# Reshaping a minibinder against an Actinomycetes cupin

The surface this binder covered, on a cupin from Actinomycetes, had three parts: a helical patch mixing hydrophobic and acidic side chains, a largely polar stretch of strands, and loops offering exposed backbone beside proline, isoleucine and phenylalanine. The 66-residue minibinder met it with its third and fourth helices and the loop between them. All structures and effects described here came from a model's prediction and assessment of the interface, and none was measured.

Target sequence: MDGDADRNGEEERPRQFFFDVNELPGRTNVDIMGDSEETRQYLDLFGRDLVTRTILQSPQLCVYHETAAPGEKVKPHRHGTHQLNYVLRGELIFGRRHVGAGMGFFTPDLLYAWRAGDEGAEWIEIHAGQPGIFVDQRSS

Starting binder: SEFEEFVKKYGSPEPQEKALKLLEKLKKKGFSPEEIQRKVYKLILKKFPKLTFDNIYEIREILKKI

Computed backbone of the complex, before any changes:
């Protein structure tokens, strides 16, 4: 990209890189948000012990490695993005649908909820854009 | 400041203005750093819905320096 016409603006430009998730810092939801009166509803929504490792954060694409403990549960939410999850180990359970290793889930910013199976779950979570946290139905 | 840079980067104009004014108001009224952190963080979570987990971690770290 050679034509930068905005000398006063800064654009984040992702760089090519290699990664090993075992070398990335893992953060629980408590590490991320804190444990206080102000964050209780968010911790109740997502659980306290889900562990997130960031593989890529950019304006166009965010990719995370996620692990959930056995039986961990997440209440209905959405992220404001088109999102794809690919399960590496264990399973995520959406109602009666079990999504195990080699399986996945896609949502176009619709509310979703899940529970991790008896062995927990490990998955790659991909967002087209930068995900937020929303609990309301998407407005048209 | 780091806080100003954060809210300009991630906030639309109205939430950005509210966050900056709240911080200034609380400092002028002499609230403790812990109370300022709590109140500003609450506003950020409520008014900046497009923050990623890394952004949330970042703003918490910025607010601890206040």
């Amino acid at each position: 990209m050679d034509g930068d016409a905005d000398r006063n603006g800064e654009e984040e430009r992702p760089r090519q890189f290699f990664f090993d998730v075992n070398e990335l810092p893992g953060r629980t939801n408590v590490d991320i948000m804190g444990d206080s009166e102000e964050t209780r509803q968010y911790l109740d929504l997502f659980g306290r012990d889900l562990v997130t490792r960031t593989i890529l954060q950019s304006p166009q694409l965010c990719v995370y490695h996620e692990t959930a403990a056995p039986g961990e549960k997440v209440k209905p939410h959405r992220h404001g993005t088109h999102q794809l999850n690919y399960v590496l180990r264990g399973e995520l359970i959406f109602g009666r649908r079990h999504v195990g290793a080699g399986m996945g889930f896609f949502t176009p910013d619709l509310l979703y909820a899940w529970r991790a199976g008896d062995e927990g779950a490990e998955w790659i979570e991909i967002h087209a854009g930068q995900p937020g946290i929303f609990v309301d139905q998407r407005s048209s | 400041s780091e806080f100003e840079e954060f809210v300009k980067k991630y906030g639309s104009p109205e939430p950005q203005e509210k966050a900056l004014k709240l911080l200034e108001k609380l400092k002028k009224k002499g609230f403790s750093p812990e109370e300022i952190q709590r109140k500003v963080y609450k506003l950020i979570l409520k008014k900046f819905p497009k923050l990623t987990f890394d952004n949330i971690y970042e703003i918490r770290e910025i607010l601890k320096k206040i």

Each trial made one or more replacements in the reference, meaning the best design so far. Replacements always refer to the binder, and target residues are marked as such.

Trial 1. Consider R38Q+Y41E+R60M: predicted affinity fell relative to the reference. In the starting binder, R38 formed a salt bridge with target E38, Y41 lay against target M33 and T39, and R60 hydrogen-bonded to the backbone of target D31, I32 and M33. The variant could not be placed reliably. Losing these interactions was a plausible cause, though no single replacement could be blamed.

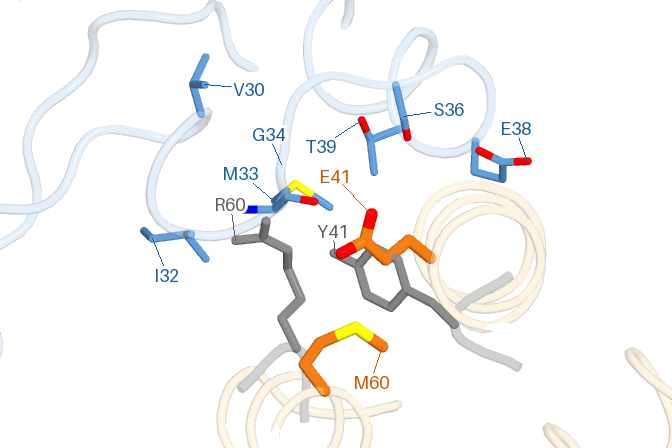
R60M and Y41E, laid onto the earlier pose near target M33, E38 and T39, with old side chains gray, new ones orange and target residues blue. These views use one predicted model apiece and draw its polar contacts as dashes; the text counts only contacts that most of the models share.

Trial 2. The model said Y41Q+L51F+D54A weakened the interface. Y41 had hydrogen-bonded to the backbone of target M33, and D54 to target T54, while L51 only grazed target P131 and G132. Glutamine lacks tyrosine's broad ring and alanine has no polar side chain, but without a dependable structure their effects remained guesses.

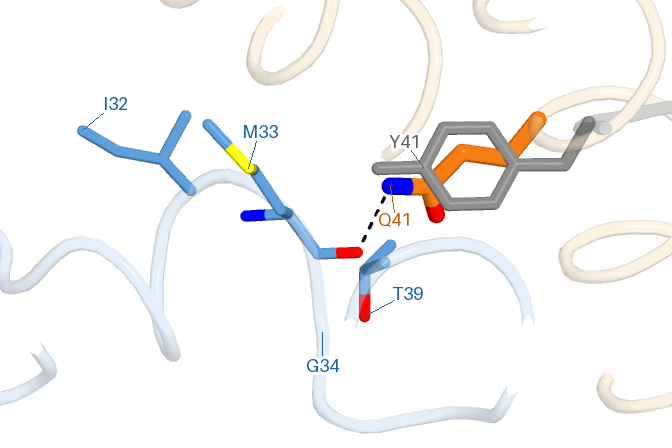
Y41Q beside target I32, M33, G34 and T39.

Trial 3. Given Y41R+T52I+R60F, the model expected diminished binding. The binder's T52 had hydrogen-bonded to target Q57 and rested against target Q130 and P131. Isoleucine removed its hydroxyl, and phenylalanine removed the donors that R60 offered to the target backbone. Either loss, or that of the Y41 ring, might explain why no clear binding mode emerged.

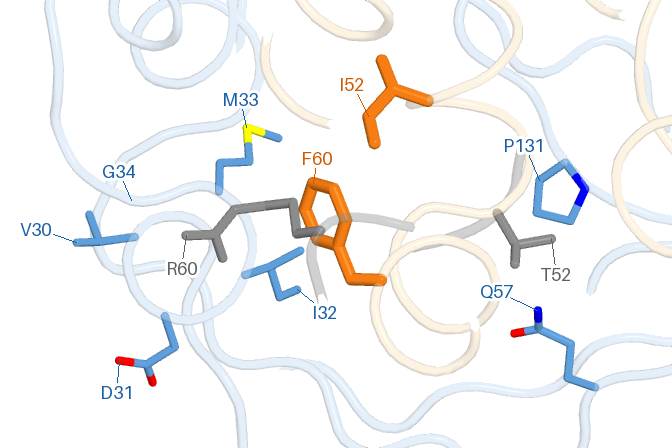
R60F and T52I with target D31, I32, M33, Q57 and P131.

Trial 4. With L51F+D54R+Y57F, predicted affinity was lowered. On helix 4, D54 had sat against target T54 and Q57, and Y57 against target R27 and D31. A long, positive arginine may have suited the site poorly, but the modelled complex was too uncertain to tell, and the starting design remained the reference.

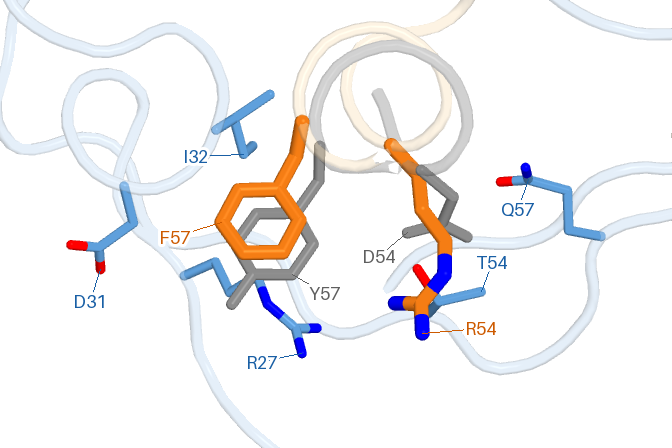
D54R and Y57F near target R27, D31, T54 and Q57.

Trial 5. According to the model, K50R left the interface about as strong as before. Like lysine, arginine at this loop position hydrogen-bonded to the backbone of target G80 and leaned on target F134. Its branched tip also reached the backbone of target Q130, but the extra bond brought no clear benefit, and the replacement was not kept.

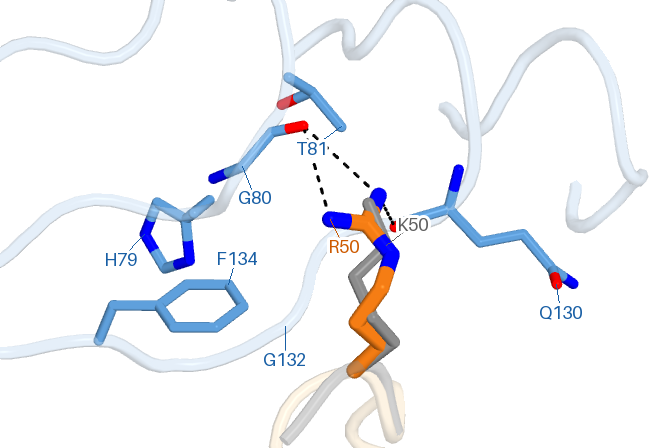
K50R among target G80, Q130 and F134.

Trial 6. Given F53K, the model expected greatly improved binding. The loop phenylalanine had nestled against target I32 and I133. Lysine still touched target I32 and added hydrogen bonds to target N29 and T52, although K50 lost its contact with target F134. The site apparently preferred a flexible chain with a polar tip to a purely hydrophobic ring, perhaps helped by the acidic target E66 nearby. This variant became the reference.

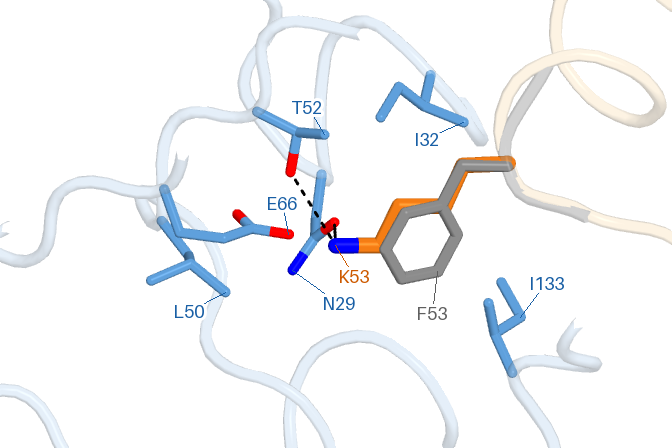
F53K surrounded by target N29, I32, T52, E66 and I133.

Trial 7. Consider T52Y: predicted affinity dropped sharply. The binder's small threonine had fitted against target Q57, Q130 and P131, hydrogen-bonding to the first. With tyrosine there, the model found no convincing arrangement, suggesting that this version of the binder could not readily accommodate the ring.

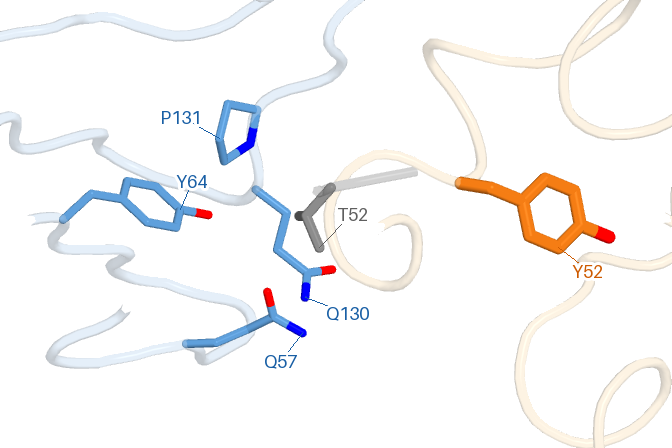
T52Y, laid onto the earlier pose, with target Q57, Y64, Q130 and P131.

Trial 8. The model said R60Y greatly weakened the interface. Arginine had tied helix 4 to the backbone of target D31, I32 and M33. A tyrosine hydroxyl cannot reproduce that spread of hydrogen bonds, and the variant's uncertain placement suggested that this reference depended on them.

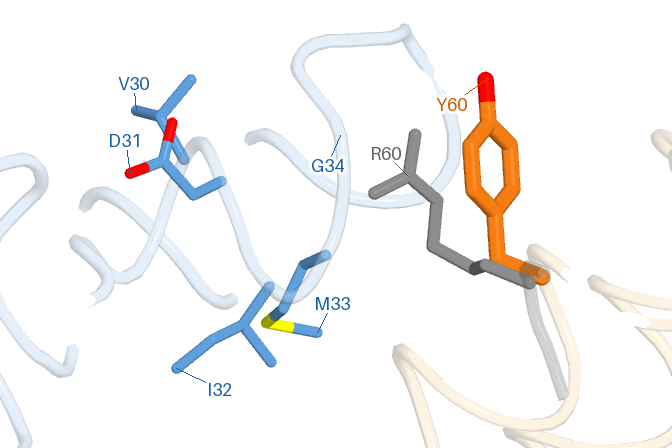
R60Y, superimposed on the earlier pose, beside target V30 through G34.

Trial 9. Given K50R+T52Y+R60Y, expected binding was much diminished. K50 had only brushed target Q130, P131 and G132, so it had little to lose, whereas the binder's T52 and R60 both supplied hydrogen bonds. No trustworthy complex emerged, and arginine at 50 evidently did not compensate for the paired tyrosines.

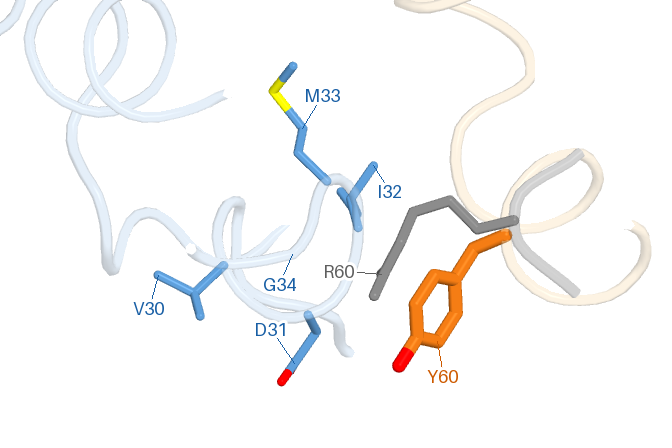
R60Y from this combination, laid onto the earlier pose near target D31, I32 and M33.

Trial 10. With K29E+K47E+N55D, predicted affinity was neither raised nor lowered. Binder positions 29 and 47 made no lasting contact with the target, whichever charge they carried. D55 turned a glancing contact with target Q57 into a hydrogen bond, and K50 regained target F134, but these additions did not displace the reference.

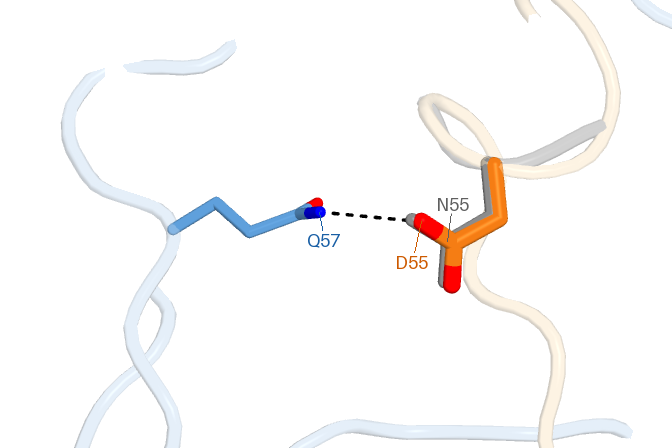
N55D next to target Q57.

Trial 11. The model said P49K left the strength of the interface essentially intact. Proline had just skimmed target G132, while lysine lay against target F134. A lysine's carbon chain can cover an aromatic ring, though losing proline's rigidity may have offset the gain. The reference stayed as it was.

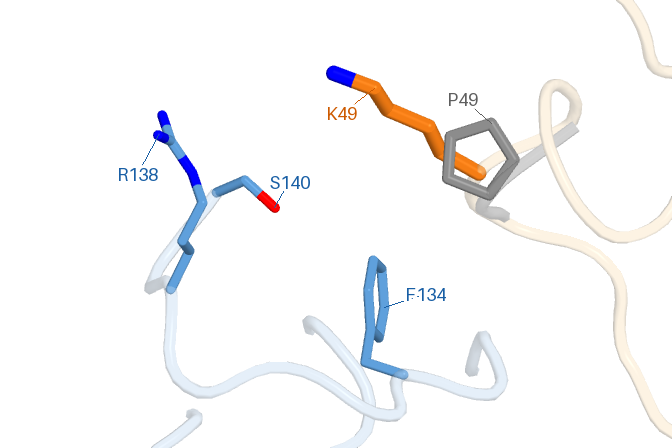
P49K with target F134, R138 and S140.

Trial 12. Given L45R+K53L+N55E, the model expected far poorer binding. L45 had rested on target Y42, K53 had hydrogen-bonded to target N29 and T52, and N55 had hardly met target Q57. The variant put charge on a hydrophobic contact and removed it from a polar one. Both seemed unfavorable, but they came together and yielded no reliable structure.

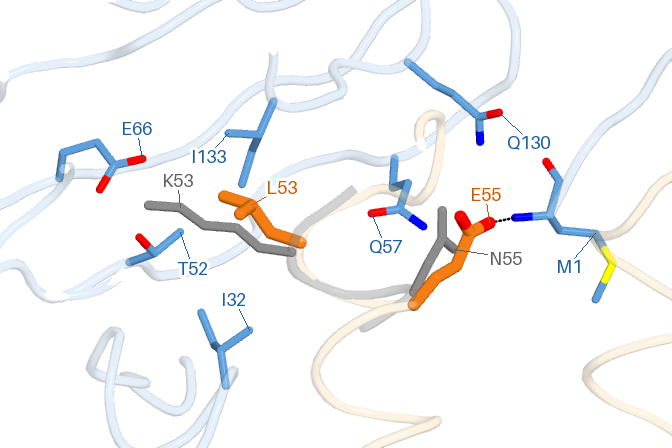
K53L and N55E near target I32, T52, Q57 and E66.

Trial 13. Consider D54N: computed affinity went down. Asparagine preserved the contacts with target T54 and Q57 and added a hydrogen bond to the latter, while K50 picked up target F134 and the backbone of target Q130. The contacts did not explain the decline, a reminder that extra hydrogen bonds need not improve a design.

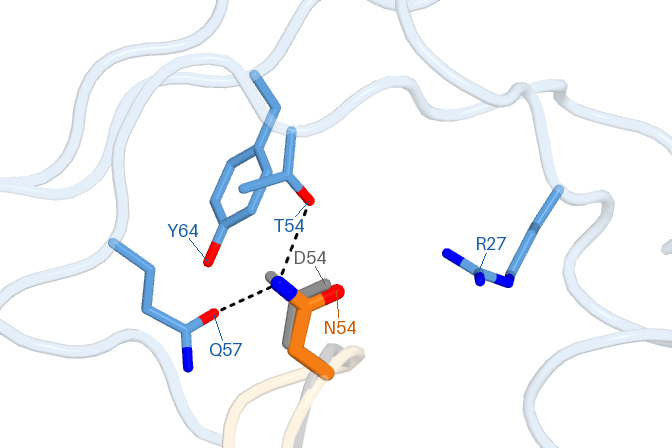
D54N among target R27, T54, Q57 and Y64.

Trial 14. The model said K50R+T52Y+E61Q strengthened the interface, and all three were carried forward. Y52 gave up threonine's bond to target Q57, settled among target Y64, H79, P131, G132 and I133, and hydrogen-bonded to target E125. R50 bonded to the backbone of target G80 and Q130, while K53 traded target I32 for target Y64. Since T52Y alone had fared badly, R50 may have steadied the loop so that the ring could fit. Q61 made no persistent contact, but its contribution could not be excluded.

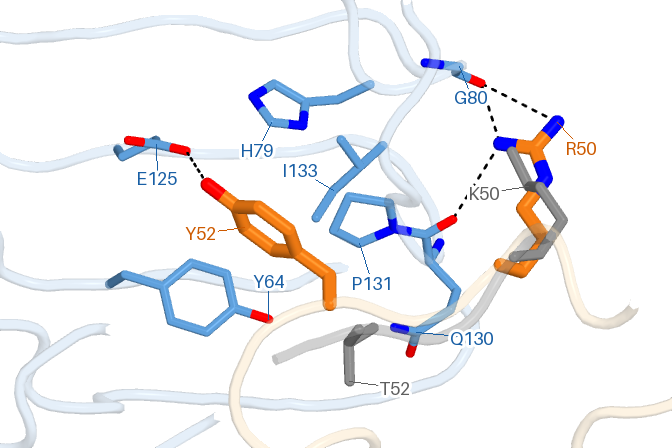
T52Y and K50R with target Y64, H79, G80, E125 and Q130.

Trial 15. Given D54G, the model expected improved binding, making this the new reference. Glycine surrendered the hydrogen bond to target T54 and scarcely touched the strands. The gains lay elsewhere: Y10 met target Q130, L51 formed a backbone-to-backbone hydrogen bond with target P131, and Y57 bonded to target R27. Removing the side chain may have let the binder settle more snugly, which asparagine would not have allowed.

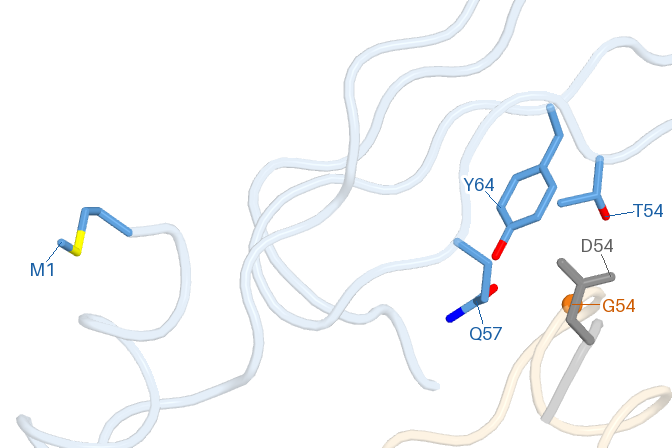
D54G facing target T54, Q57 and Y64.

Trial 16. With P49K on this reference, predicted affinity fell steeply. Proline now touched target F134 already, so lysine added nothing there. Meanwhile, Y10 lost target Q130, L51 its bond to target P131, and K53 its bond to target N29. Proline may have been holding the loop in a shape that mattered more here than in trial 11.

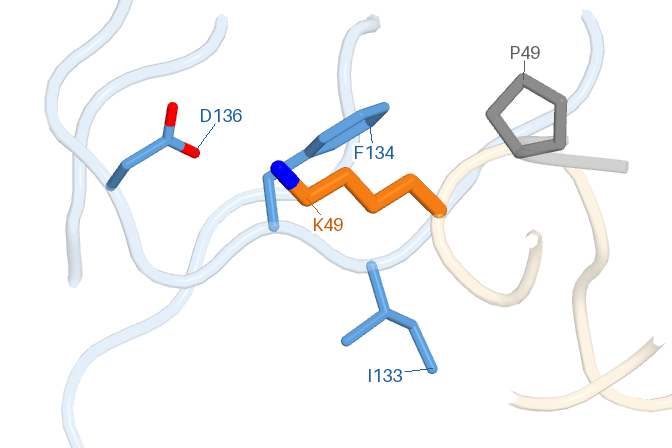
P49K beside target I133, F134 and D136.

Trial 17. The model said E17K+P49K+R60Y made the interface stronger, and the variant became the reference. Y60 exchanged arginine's backbone hydrogen bonds for a ring laid across target I32, M33 and G34. K49 stayed on target F134, K17 made no steady contact, and Y52 gained a backbone hydrogen bond to target Y64 and contact with target G132. P49K and R60Y had each been costly alone, and the contacts did not fully explain the reversal. A subtly different seating or a longer-range charge effect of K17 was possible.

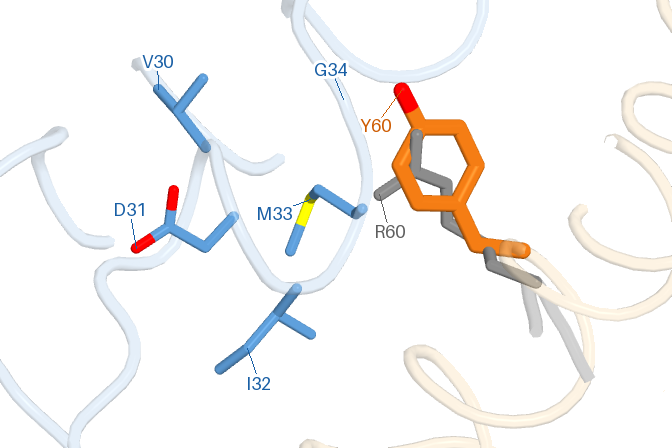
R60Y alongside target I32, M33 and G34.

Trial 18. Given R50Q, the model expected greatly diminished binding. R50 had lain against target G80 and Q130 and hydrogen-bonded to the backbone of both. Glutamine is shorter and uncharged, so it probably could not bridge those loops. The model no longer placed the binder with any certainty, and arginine stayed.

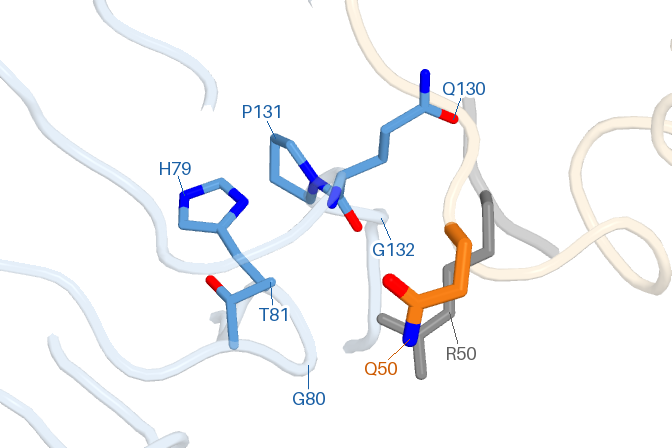
R50Q near target H79, G80, Q130 and P131.

The best design was the one from trial 17: SEFEEFVKKYGSPEPQKKALKLLEKLKKKGFSPEEIQRKVYKLILKKFKRLYKGNIYEIYQILKKI

It carried E17K+P49K+K50R+T52Y+F53K+D54G+R60Y+E61Q. Its interface was modelled with confidence, and its predicted binding was far better than that of the starting binder.

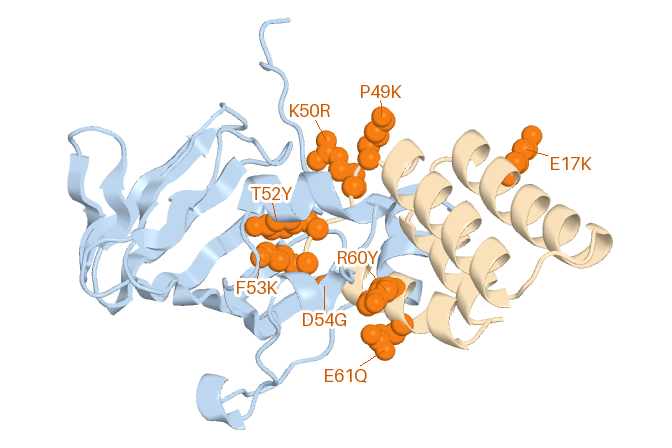
The whole final complex, with the target pale blue, the binder pale orange and side chains that differ from the start as orange spheres.

What this target wanted, according to the predictions, centered on the binder's loop. The clearest gain was lysine at 53, which finally hydrogen-bonded to target N29 and T52 and formed a salt bridge with target E66. The predictions also favored tyrosine at 52, reaching target E125 in a pocket lined by target F46, Y64, H79 and H127, but only in designs that also had arginine at 50 to grip the backbone of target G80 and Q130. Beside them, glycine was preferred to aspartate at 54.

The flanking helices covered the target's helical patch. Helix 3 retained R38 for its salt bridge to target E38, Y41 for target M33 and T39, and L45 near target Y42, though none was tested alone. On helix 4, I56 and Y57 supplied hydrophobic and aromatic surface around target I32. Position 60 was served by arginine's hydrogen bonds or, in the final combination, by tyrosine's ring.

The predictions argued against hydrophobic side chains at 53, glutamine at 50 and asparagine at 54. They also argued against moving P49K, T52Y or R60Y into another design without checking again, since each belonged to the best binder yet sharply lowered predicted binding in a different setting.